# Mutations in a minibinder directed at a bacterial Clan AA aspartic protease

The target is a bacterial Clan AA aspartic protease.

Target sequence: MIRGEEKSMGRFSVEIDLANDGDLVRASASLITPDQVRRERVRGVVDSGATRLVIPEAVARRLGLEMSGTTQVRYADGRLAVRPIARRISLSYGGRESVFNAIVEPGRESVLIGAIVMEDLDLLIDCTGQRLVPRDPKQIISEVE

Starting binder sequence: SEEEAYERLADILNNGSLEEYIKALKEFAKKEIEKAGYKPLDYNSPRIQRLLRRALIRELKNTDDYEEMIEVAKRLVEKLKRIAQ

The two are predicted to dock like this:
């Protein structure tokens, strides 16, 4: 279920940097210039109750992300919808970066940061500080596993 | 039914938390392992917990289709069964 934008204990927003990973690859191959890479700094709601990354349709369009495939989502009122998937989104936070796919949702204002992003970037929720923090940067060997 | 259990797992993957998914997956796999007569797993083992989480994250980053999510669940259950065997 994609949870609505209702507040819950442990939900807060952070600033993240998104980029079209295809543009990054093309820029590294000198097919486009670095300033042609589509990027956005956006607000993302951290939600430990969500699994997937969800992005607003407007953000996906501005980033020019490939939209292919669909998935089924359930809203809080029990309705089902089929949503497109945006692919190869580079997401950066706190000096950590990885590439994700995301569910695209019309009418959404902010990104929803689910557990896959936090697990892959090895980030923990600091509810008191309202931020994401590295699990333990001193133990990089355990992060390579 | 078995098929209904996998469909519920795929639904949790799309609509619930990662912790809800892992809990549901373990409960279903435990039943399947008991039915097969295999040894129960030690879910408190750090090695098994790390193996399961890493396998799940790898699958989920590349899985976006509902039918693929059902297959992810099947592969993870079979992995747990082989460990228990």
């Amino acid at each position: 279920m994609i949870r609505g934008e209702e507040k819950s204990m442990g939900r807060f927003s952070v600033e993240i940097d998104l980029a079209n990973d295809g543009d990054l690859v093309r820029a590294s191959a000198s097919l486009i210039t670095p300033d042609q890479v589509r990027r956005e700094r956006v607000r993302g709601v951290v939600d430990s109750g969500a699994t997937r990354l969800v992005i607003p349709e407007a953000v996906a369009r501005r980033l020019g992300l490939e939209m292919s495939g669909t998935t089924q989502v359930r809203y809080a009122d029990g309705r089902l919808a089929v949503r497109p998937i945006a692919r190869r989104i580079s997401l950066s936070y706190g000096g950590r970066e990885s590439v994700f796919n995301a569910i695209v949702e019309p009418g959404r204002e902010s990104v929803l940061i689910g557990a896959i992003v936090m697990e892959d970037l090895d980030l923990l929720i600091d509810c008191t500080g309202q931020r994401l923090v590295p699990r333990d940067p001193k133990q990089i060997i355990s992060e390579v596993e | 039914s078995e098929e209904e259990a996998y469909e519920r797992l795929a639904d949790i993957l799309n609509n619930g938390s990662l912790e809800e998914y892992i809990k549901a997956l373990k409960e279903f796999a435990k039943k399947e392992i008991e039915k097969a007569g295999y040894k129960p797993l030690d879910y408190n083992s750090p090695r098994i917990q790390r193996l399961l989480r890493r396998a799940l994250i790898r699958e989920l980053k590349n899985t976006d289709d509902y039918e693929e999510m059902i297959e992810v669940a099947k592969r993870l259950v079979e992995k747990l069964k082989r460990i228990a065997q």

All structures and outcomes described here are computed predictions, plausible but unverified by measurement.

## Design 1: S17K/D65N

Binding is modelled for S17K/D65N, which neither helps nor hurts appreciably. The binder's loop residue S17 lies against target G49, sharing a backbone hydrogen bond, whereas K17 only grazes target T51. In the binder's other contacting loop, N65 loses a faint contact with target T70. The binder shifts position, and the starting design remains the running best.

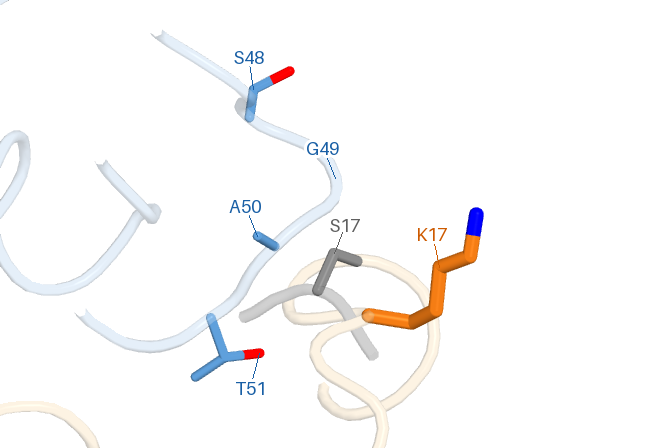
S17K is shown with the old side chain in gray, the new one in orange, and target S48, G49, A50 and T51 in blue. Only one of the repeated predictions is pictured each time, with dashes for its possible hydrogen bonds; the text goes by what most predictions agree on, which may be fewer bonds.

## Design 2: K61P/T63A

When K61P/T63A is introduced into the running best, predicted binding is greatly weakened. K61, in the binder's third helix, hydrogen-bonds to target S98, rests on F100 and forms a salt bridge with D120, while binder T63 only brushes target R52. The variant cannot be placed reliably. Proline removes the charge and may distort the helix, a plausible cause, though not an isolated one.

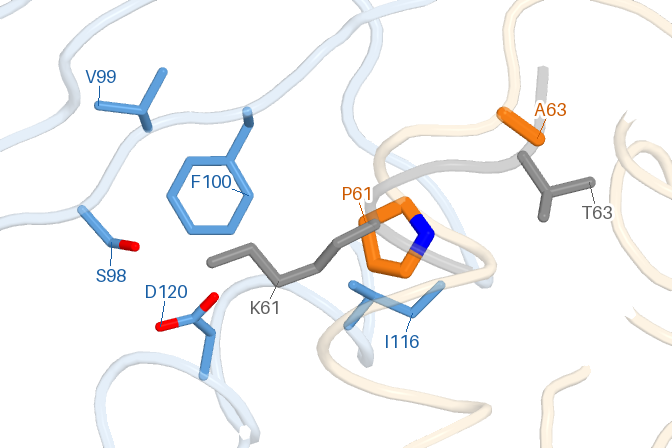
K61P/T63A is shown with target S98, V99, F100, I116 and D120.

## Design 3: R50K/R53L

As for R50K/R53L, the binder is expected to bind about as well as before. Both positions lie in its third helix, and position 50 has no lasting target contact with either side chain. L53 replaces the salt bridge to target E119 with packing against the same residue, suggesting that this charge pair is dispensable. Neither mutation is kept.

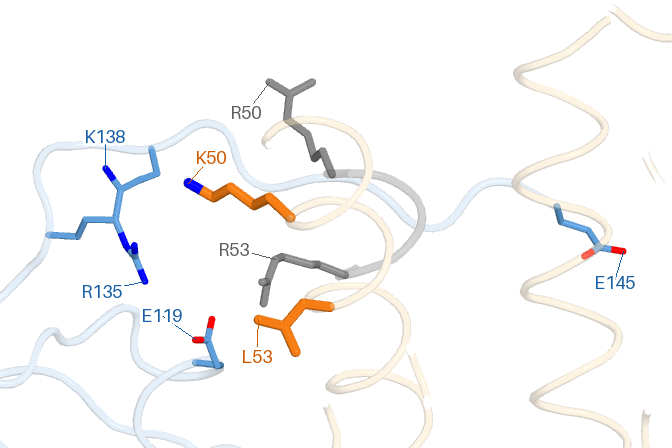
R50K/R53L is shown with target E119, R135, K138 and E145.

## Design 4: G16E/R53S

Binding is computed for G16E/R53S, which hurts it. The backbone of binder loop residue G16 originally hydrogen-bonds to target T51, and binder R53 pairs with target E119; the variant has no dependable bound arrangement. Since position 53 tolerates leucine, suspicion falls on the loss of glycine, which permits unusual backbone angles, although serine may also contribute.

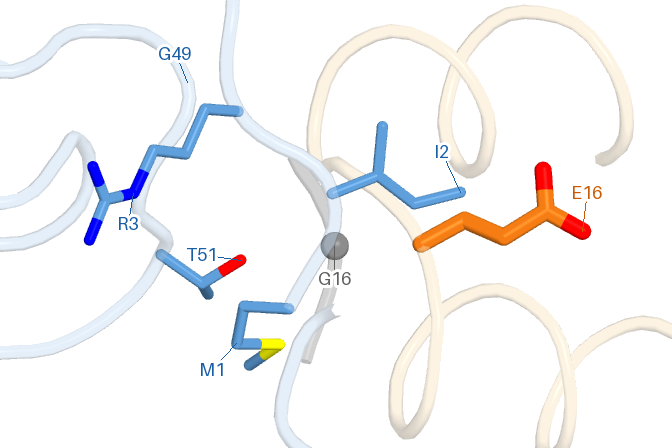
G16E is shown with target M1, I2, R3, G49 and T51.

## Design 5: N14M/R54T

Introducing N14M/R54T leaves predicted binding essentially unchanged. In the binder's first helix, N14 hydrogen-bonds to target R52 and T71, whereas M14 merely skims target T71 and Q72. Binder position 54 has no stable contact either way. The binder shifts, perhaps offsetting the lost bonds, and the running best stands.

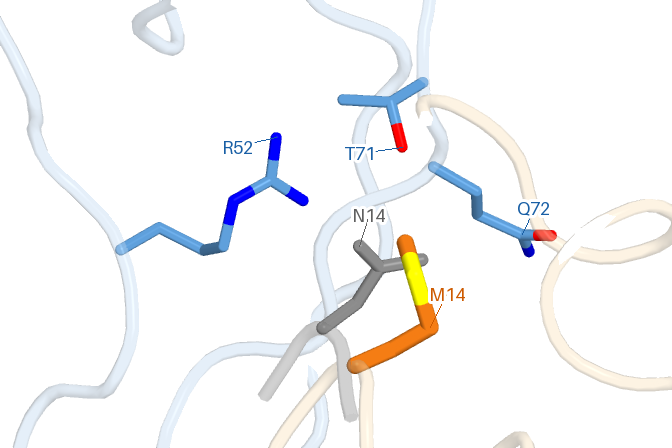
N14M is shown with target R52, T71 and Q72.

## Design 6: N14Y/L18A/K61R

With N14Y/L18A/K61R, the binder ends up binding far worse in the model, and its placement becomes uncertain. The mutations remove the hydrogen-bonding amide of binder N14, shorten L18 in the second helix, which lies against target A115 and E119, and alter the partner of target D120. Arginine preserves the charge of lysine but has a broader tip that may fit poorly. Their separate effects are unresolved.

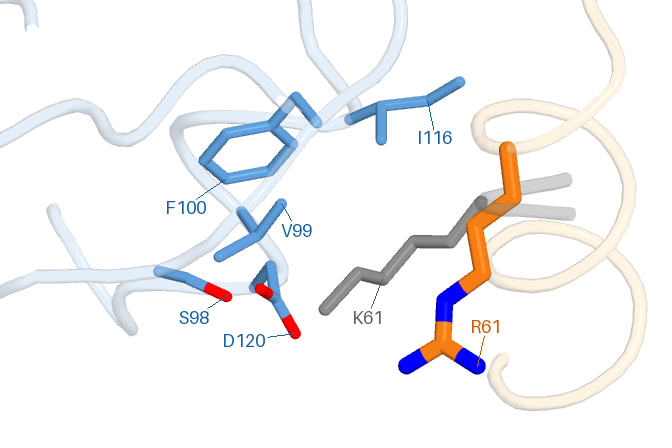
K61R is shown with target S98, V99, F100, I116 and D120, with the variant laid onto the earlier design's pose.

## Design 7: G16I/K61R

Modelling of G16I/K61R indicates that it hurts binding severely. No credible complex emerges to show whether the binder's bonds to target T51, S98 and D120 survive. Branched isoleucine may be incompatible with the turn made by binder G16, in keeping with the design containing G16E. K61R also recurs from an unfavorable design, so either mutation could be responsible.

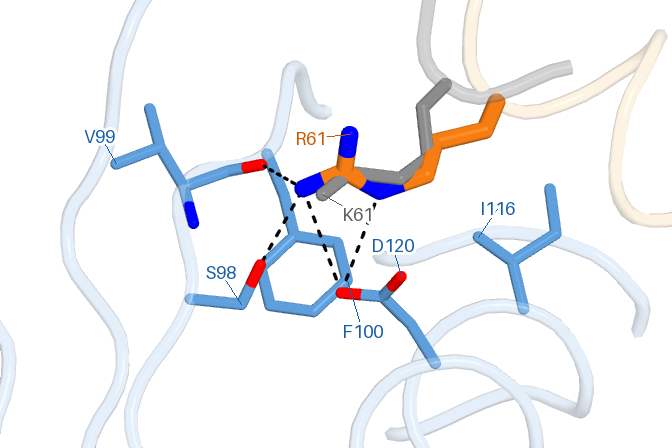
K61R is shown with target S98, V99, F100, I116 and D120.

## Design 8: I57V/T63V

When I57V/T63V is introduced, predicted binding improves. In the binder's third helix, the smaller V57 preserves packing against target E119 and D120. In the following loop, V63 makes a backbone hydrogen bond to target R52, which threonine hardly reaches. Binder K61 gains a backbone bond with target N101, although binder D64 leaves target I85. The pair may seat the loop more closely, and both mutations enter the running best.

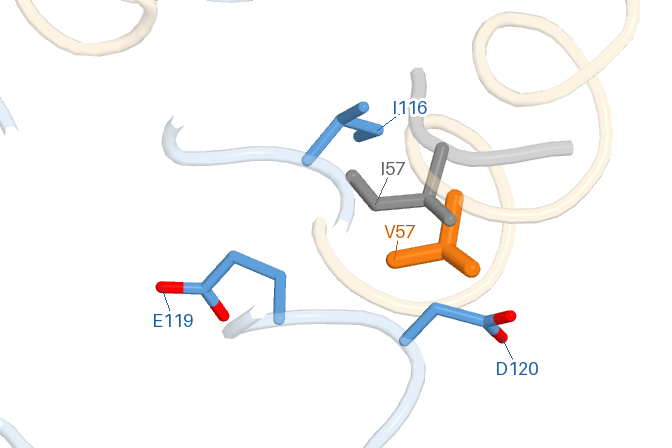
I57V is shown with target I116, E119 and D120.

## Design 9: L13Q/S17Y/E19R

As for L13Q/S17Y/E19R, the binder is predicted to bind much more weakly. Beforehand, L13 in its first helix rests against target T51 and R52, its S17 meets target G49 and T51, and its E19 has no persistent contact. The variant finds no convincing position. A bulky tyrosine could crowd the loop, or a polar glutamine could loosen the helix packing.

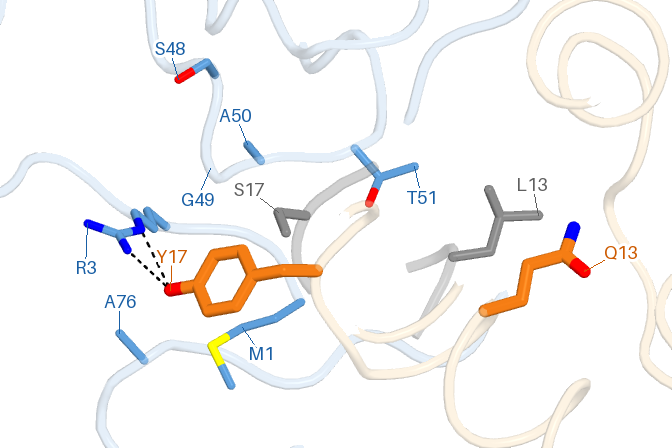
L13Q and S17Y are shown with target residues including S48, G49, A50 and T51.

## Design 10: L60I/N62L/A73G

Binding is modelled for L60I/N62L/A73G, which helps greatly. Binder L62 keeps the backbone hydrogen bond to target N101 and adds packing against V99, F100 and N101. Binder I60 contacts target I116 as leucine does, and position 73, in the binder's fourth helix, has no steady contact before or after. Covering the nonpolar target surface with leucine is the likeliest explanation, though it is not tested alone. All three mutations are carried forward.

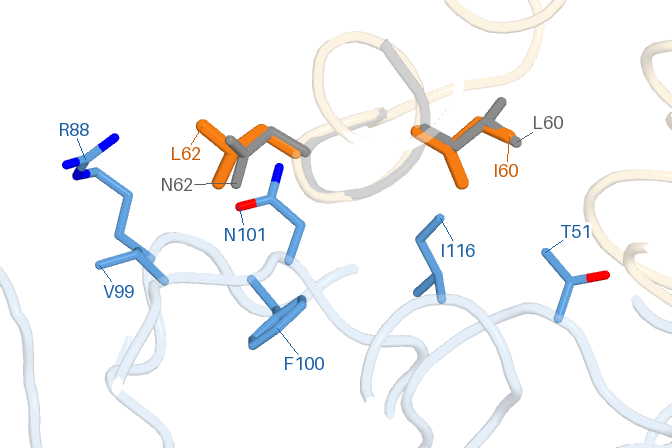
L60I and N62L are shown with target T51, R88, V99, F100, N101 and I116.

## Design 11: L13E/K61W

When L13E/K61W is added to the running best, computed binding is sharply weakened, and no trustworthy complex results. Tryptophan cannot reproduce the salt bridge from binder K61 to target D120, and may be too large to lie beside target S98 and F100. Binder L13 now only grazes target T51 and R52, but a charge there could disturb the binder's own fold.

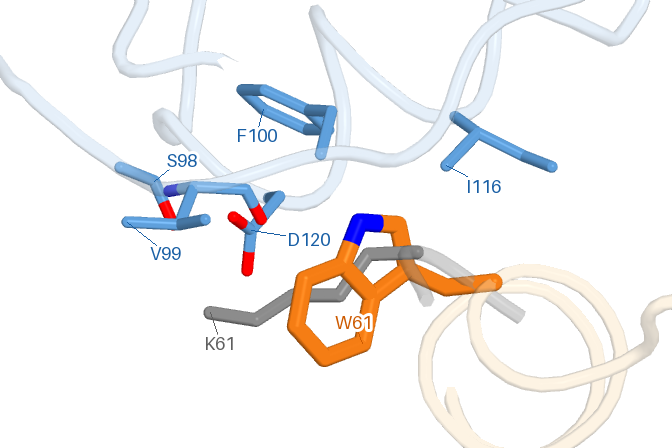
K61W is shown with target S98, V99, F100, I116 and D120.

## Design 12: N15Y/L18V

With N15Y/L18V, the binder ends up with far poorer predicted binding. N15, at the end of its first helix, packs against target V73 and R74 and hydrogen-bonds to the backbones of M1 and R74; tyrosine only brushes target R74 and L80. Binder V18 loses leucine's packing on target A115 and its backbone bond to T51. Both replacements appear to fit less closely.

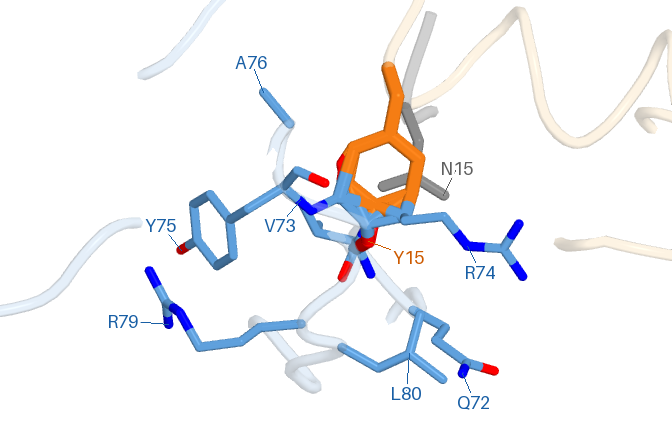
N15Y is shown with target residues including Q72, V73, R74 and L80.

## Design 13: R53H/D65H

Binding is computed for R53H/D65H, which hurts it considerably. In the running best, binder R53 forms salt bridges with target E119 and D122, whereas H53 only hydrogen-bonds and packs with E119. Binder H65 exchanges a marginal contact with target T70 for packing on G69. Lost charge pairing may matter, but R53L is tolerated in an earlier background, so the contacts do not fully explain the drop.

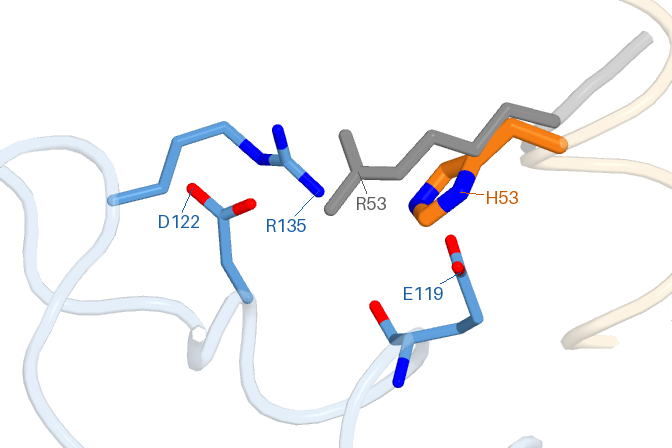
R53H is shown with target E119, D122 and R135.

## Design 14: L18N/L62Q

Introducing L18N/L62Q weakens predicted binding drastically. Binder L18 normally covers target T51 and A115, and binder L62 covers target V99, F100 and N101. With polar amides in place of both leucines, the binder has no well-defined placement. Amides are costly to remove from water, so a loss of hydrophobic burial at one or both sites is a reasonable reading.

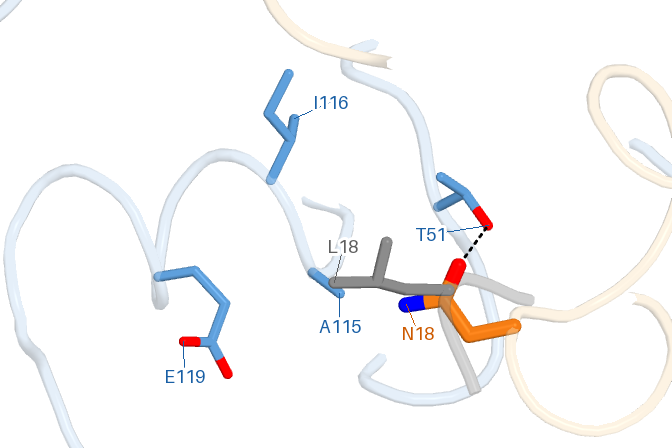
L18N is shown with target T51, A115, I116 and E119.

## Design 15: N15F/V57K

As for N15F/V57K, the binder is expected to bind far worse. Its F15 lies along target Q72, V73 and R74 but lacks asparagine's hydrogen bonds, and the neighboring binder residues D11 and N14 lose polar contacts too. Binder K57 touches target D120 without forming a salt bridge and gives up valine's contact with E119. Placing opposite charges close together evidently does not ensure that they pair.

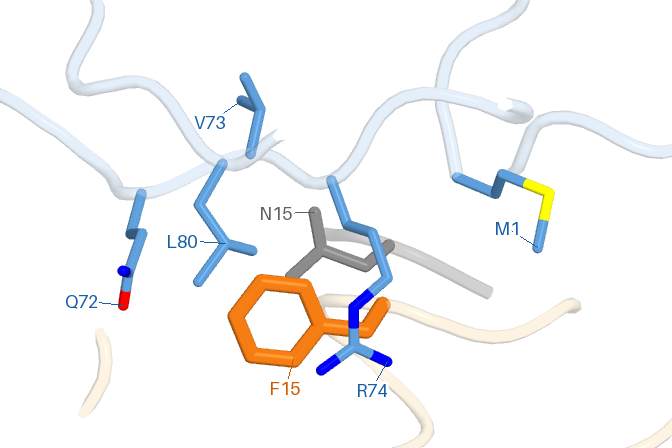
N15F is shown with target M1, Q72, V73, R74 and L80.

## Design 16: N15G/L62F/M69F

Modelling of N15G/L62F/M69F indicates that it hurts binding. Binder G15 retains none of asparagine's steady contacts, the binder shifts, and its D11 loses the salt bridge to target R74. Binder F62 still covers target V99, F100 and N101 but lacks the backbone bond to N101. In the binder's fourth helix, F69 skims target R52 much as methionine does. The cost may therefore arise at position 15, position 62 or both.

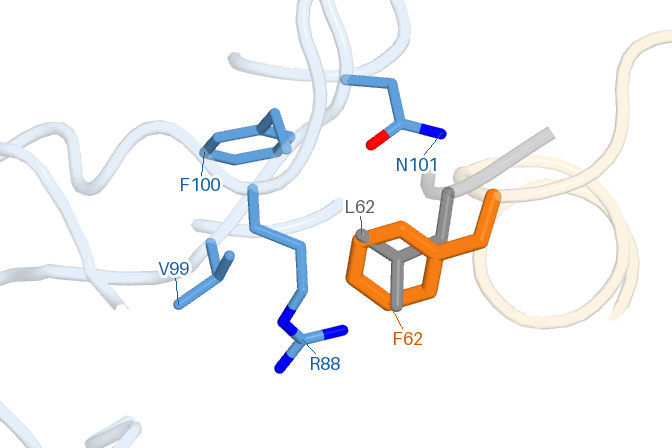
L62F is shown with target R88, V99, F100 and N101.

## Design 17: L62N/V63I

When L62N/V63I is introduced, predicted binding is weakened. Binder I63 reproduces valine's contacts with target R52 and N101. The restored binder N62 keeps its backbone bond to target N101 but loses the packing across V99, F100 and N101. Because the accompanying mutation is conservative, this supports the inference that leucine contributes through nonpolar contact.

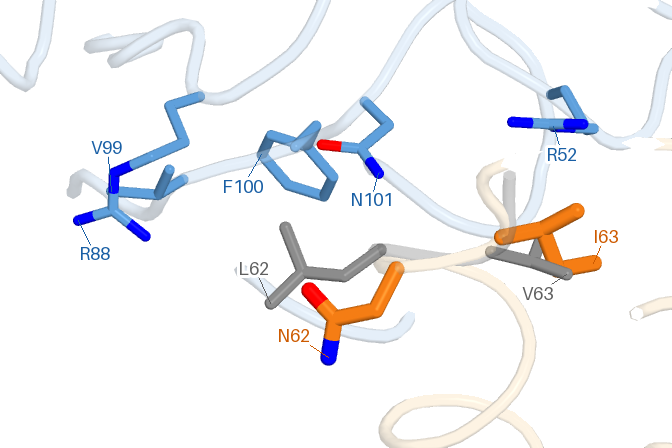
L62N/V63I is shown with target R52, R88, V99, F100 and N101.

## Design 18: L13A/E59Q

With L13A/E59Q, the binder ends up binding better in the model. Its A13 touches target T51 and R52 as lightly as leucine does, and position 59 in the third helix has no steady contact either way, so direct contacts do not explain the gain. Nearby, binder N14 gains packing on target I103 and binder G16 recovers a backbone bond with target T51, while binder N15 and L18 lose some contact. The first helix may settle differently. Both mutations are kept.

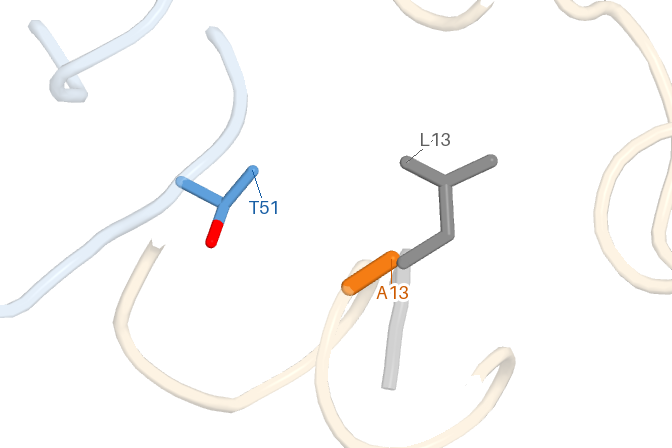
L13A is shown with target T51.

## The resulting binder

Design 18 is the overall best, combining L13A/I57V/E59Q/L60I/N62L/T63V/A73G, and is predicted to bind far better than the starting design.

Final sequence: SEEEAYERLADIANNGSLEEYIKALKEFAKKEIEKAGYKPLDYNSPRIQRLLRRALVRQIKLVDDYEEMIEVGKRLVEKLKRIAQ

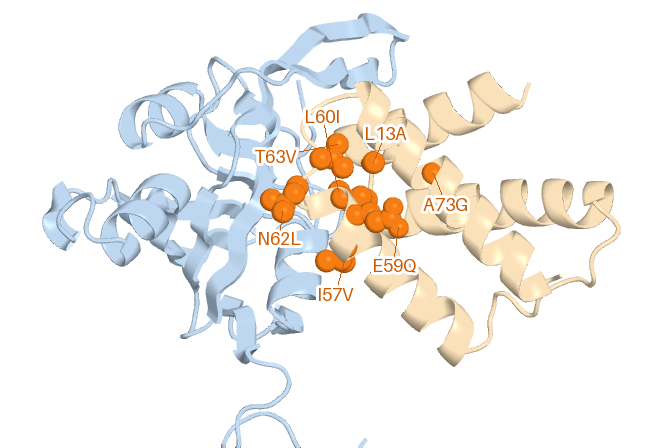
The whole final complex is shown with the target in pale blue, the binder in pale orange, and side chains that differ from the start as orange spheres.

## What this target wants from a binder

The predictions favor an interface carried by two stretches of the binder, although mutations always come in groups and individual preferences remain inferences.

In the first stretch, the favored residues are an asparagine at 15 that hydrogen-bonds to the backbone of target R74, a glycine at 16 whose backbone meets target T51, and a leucine at 18 against target A115. Binder D11 adds a salt bridge to target R74, and a small alanine suffices at binder position 13.

In the second, the predictions favor compact aliphatic side chains at 57 and 60 against target I116, and a lysine at 61 that reaches target S98, F100 and D120. Leucine at 62, covering target V99 and F100, accompanies the largest gain. Valine at 63 goes with backbone hydrogen bonds to target R52 and N101.

Binder positions 14, 50 and 54 accept the N14M, R50K and R54T mutations, while results at 17, 53 and 65 vary with the design. The predictions argue against replacing binder G16 or K61, putting an aromatic residue or glycine at 15, shortening L18, or placing polar side chains at 13, 18 or 62.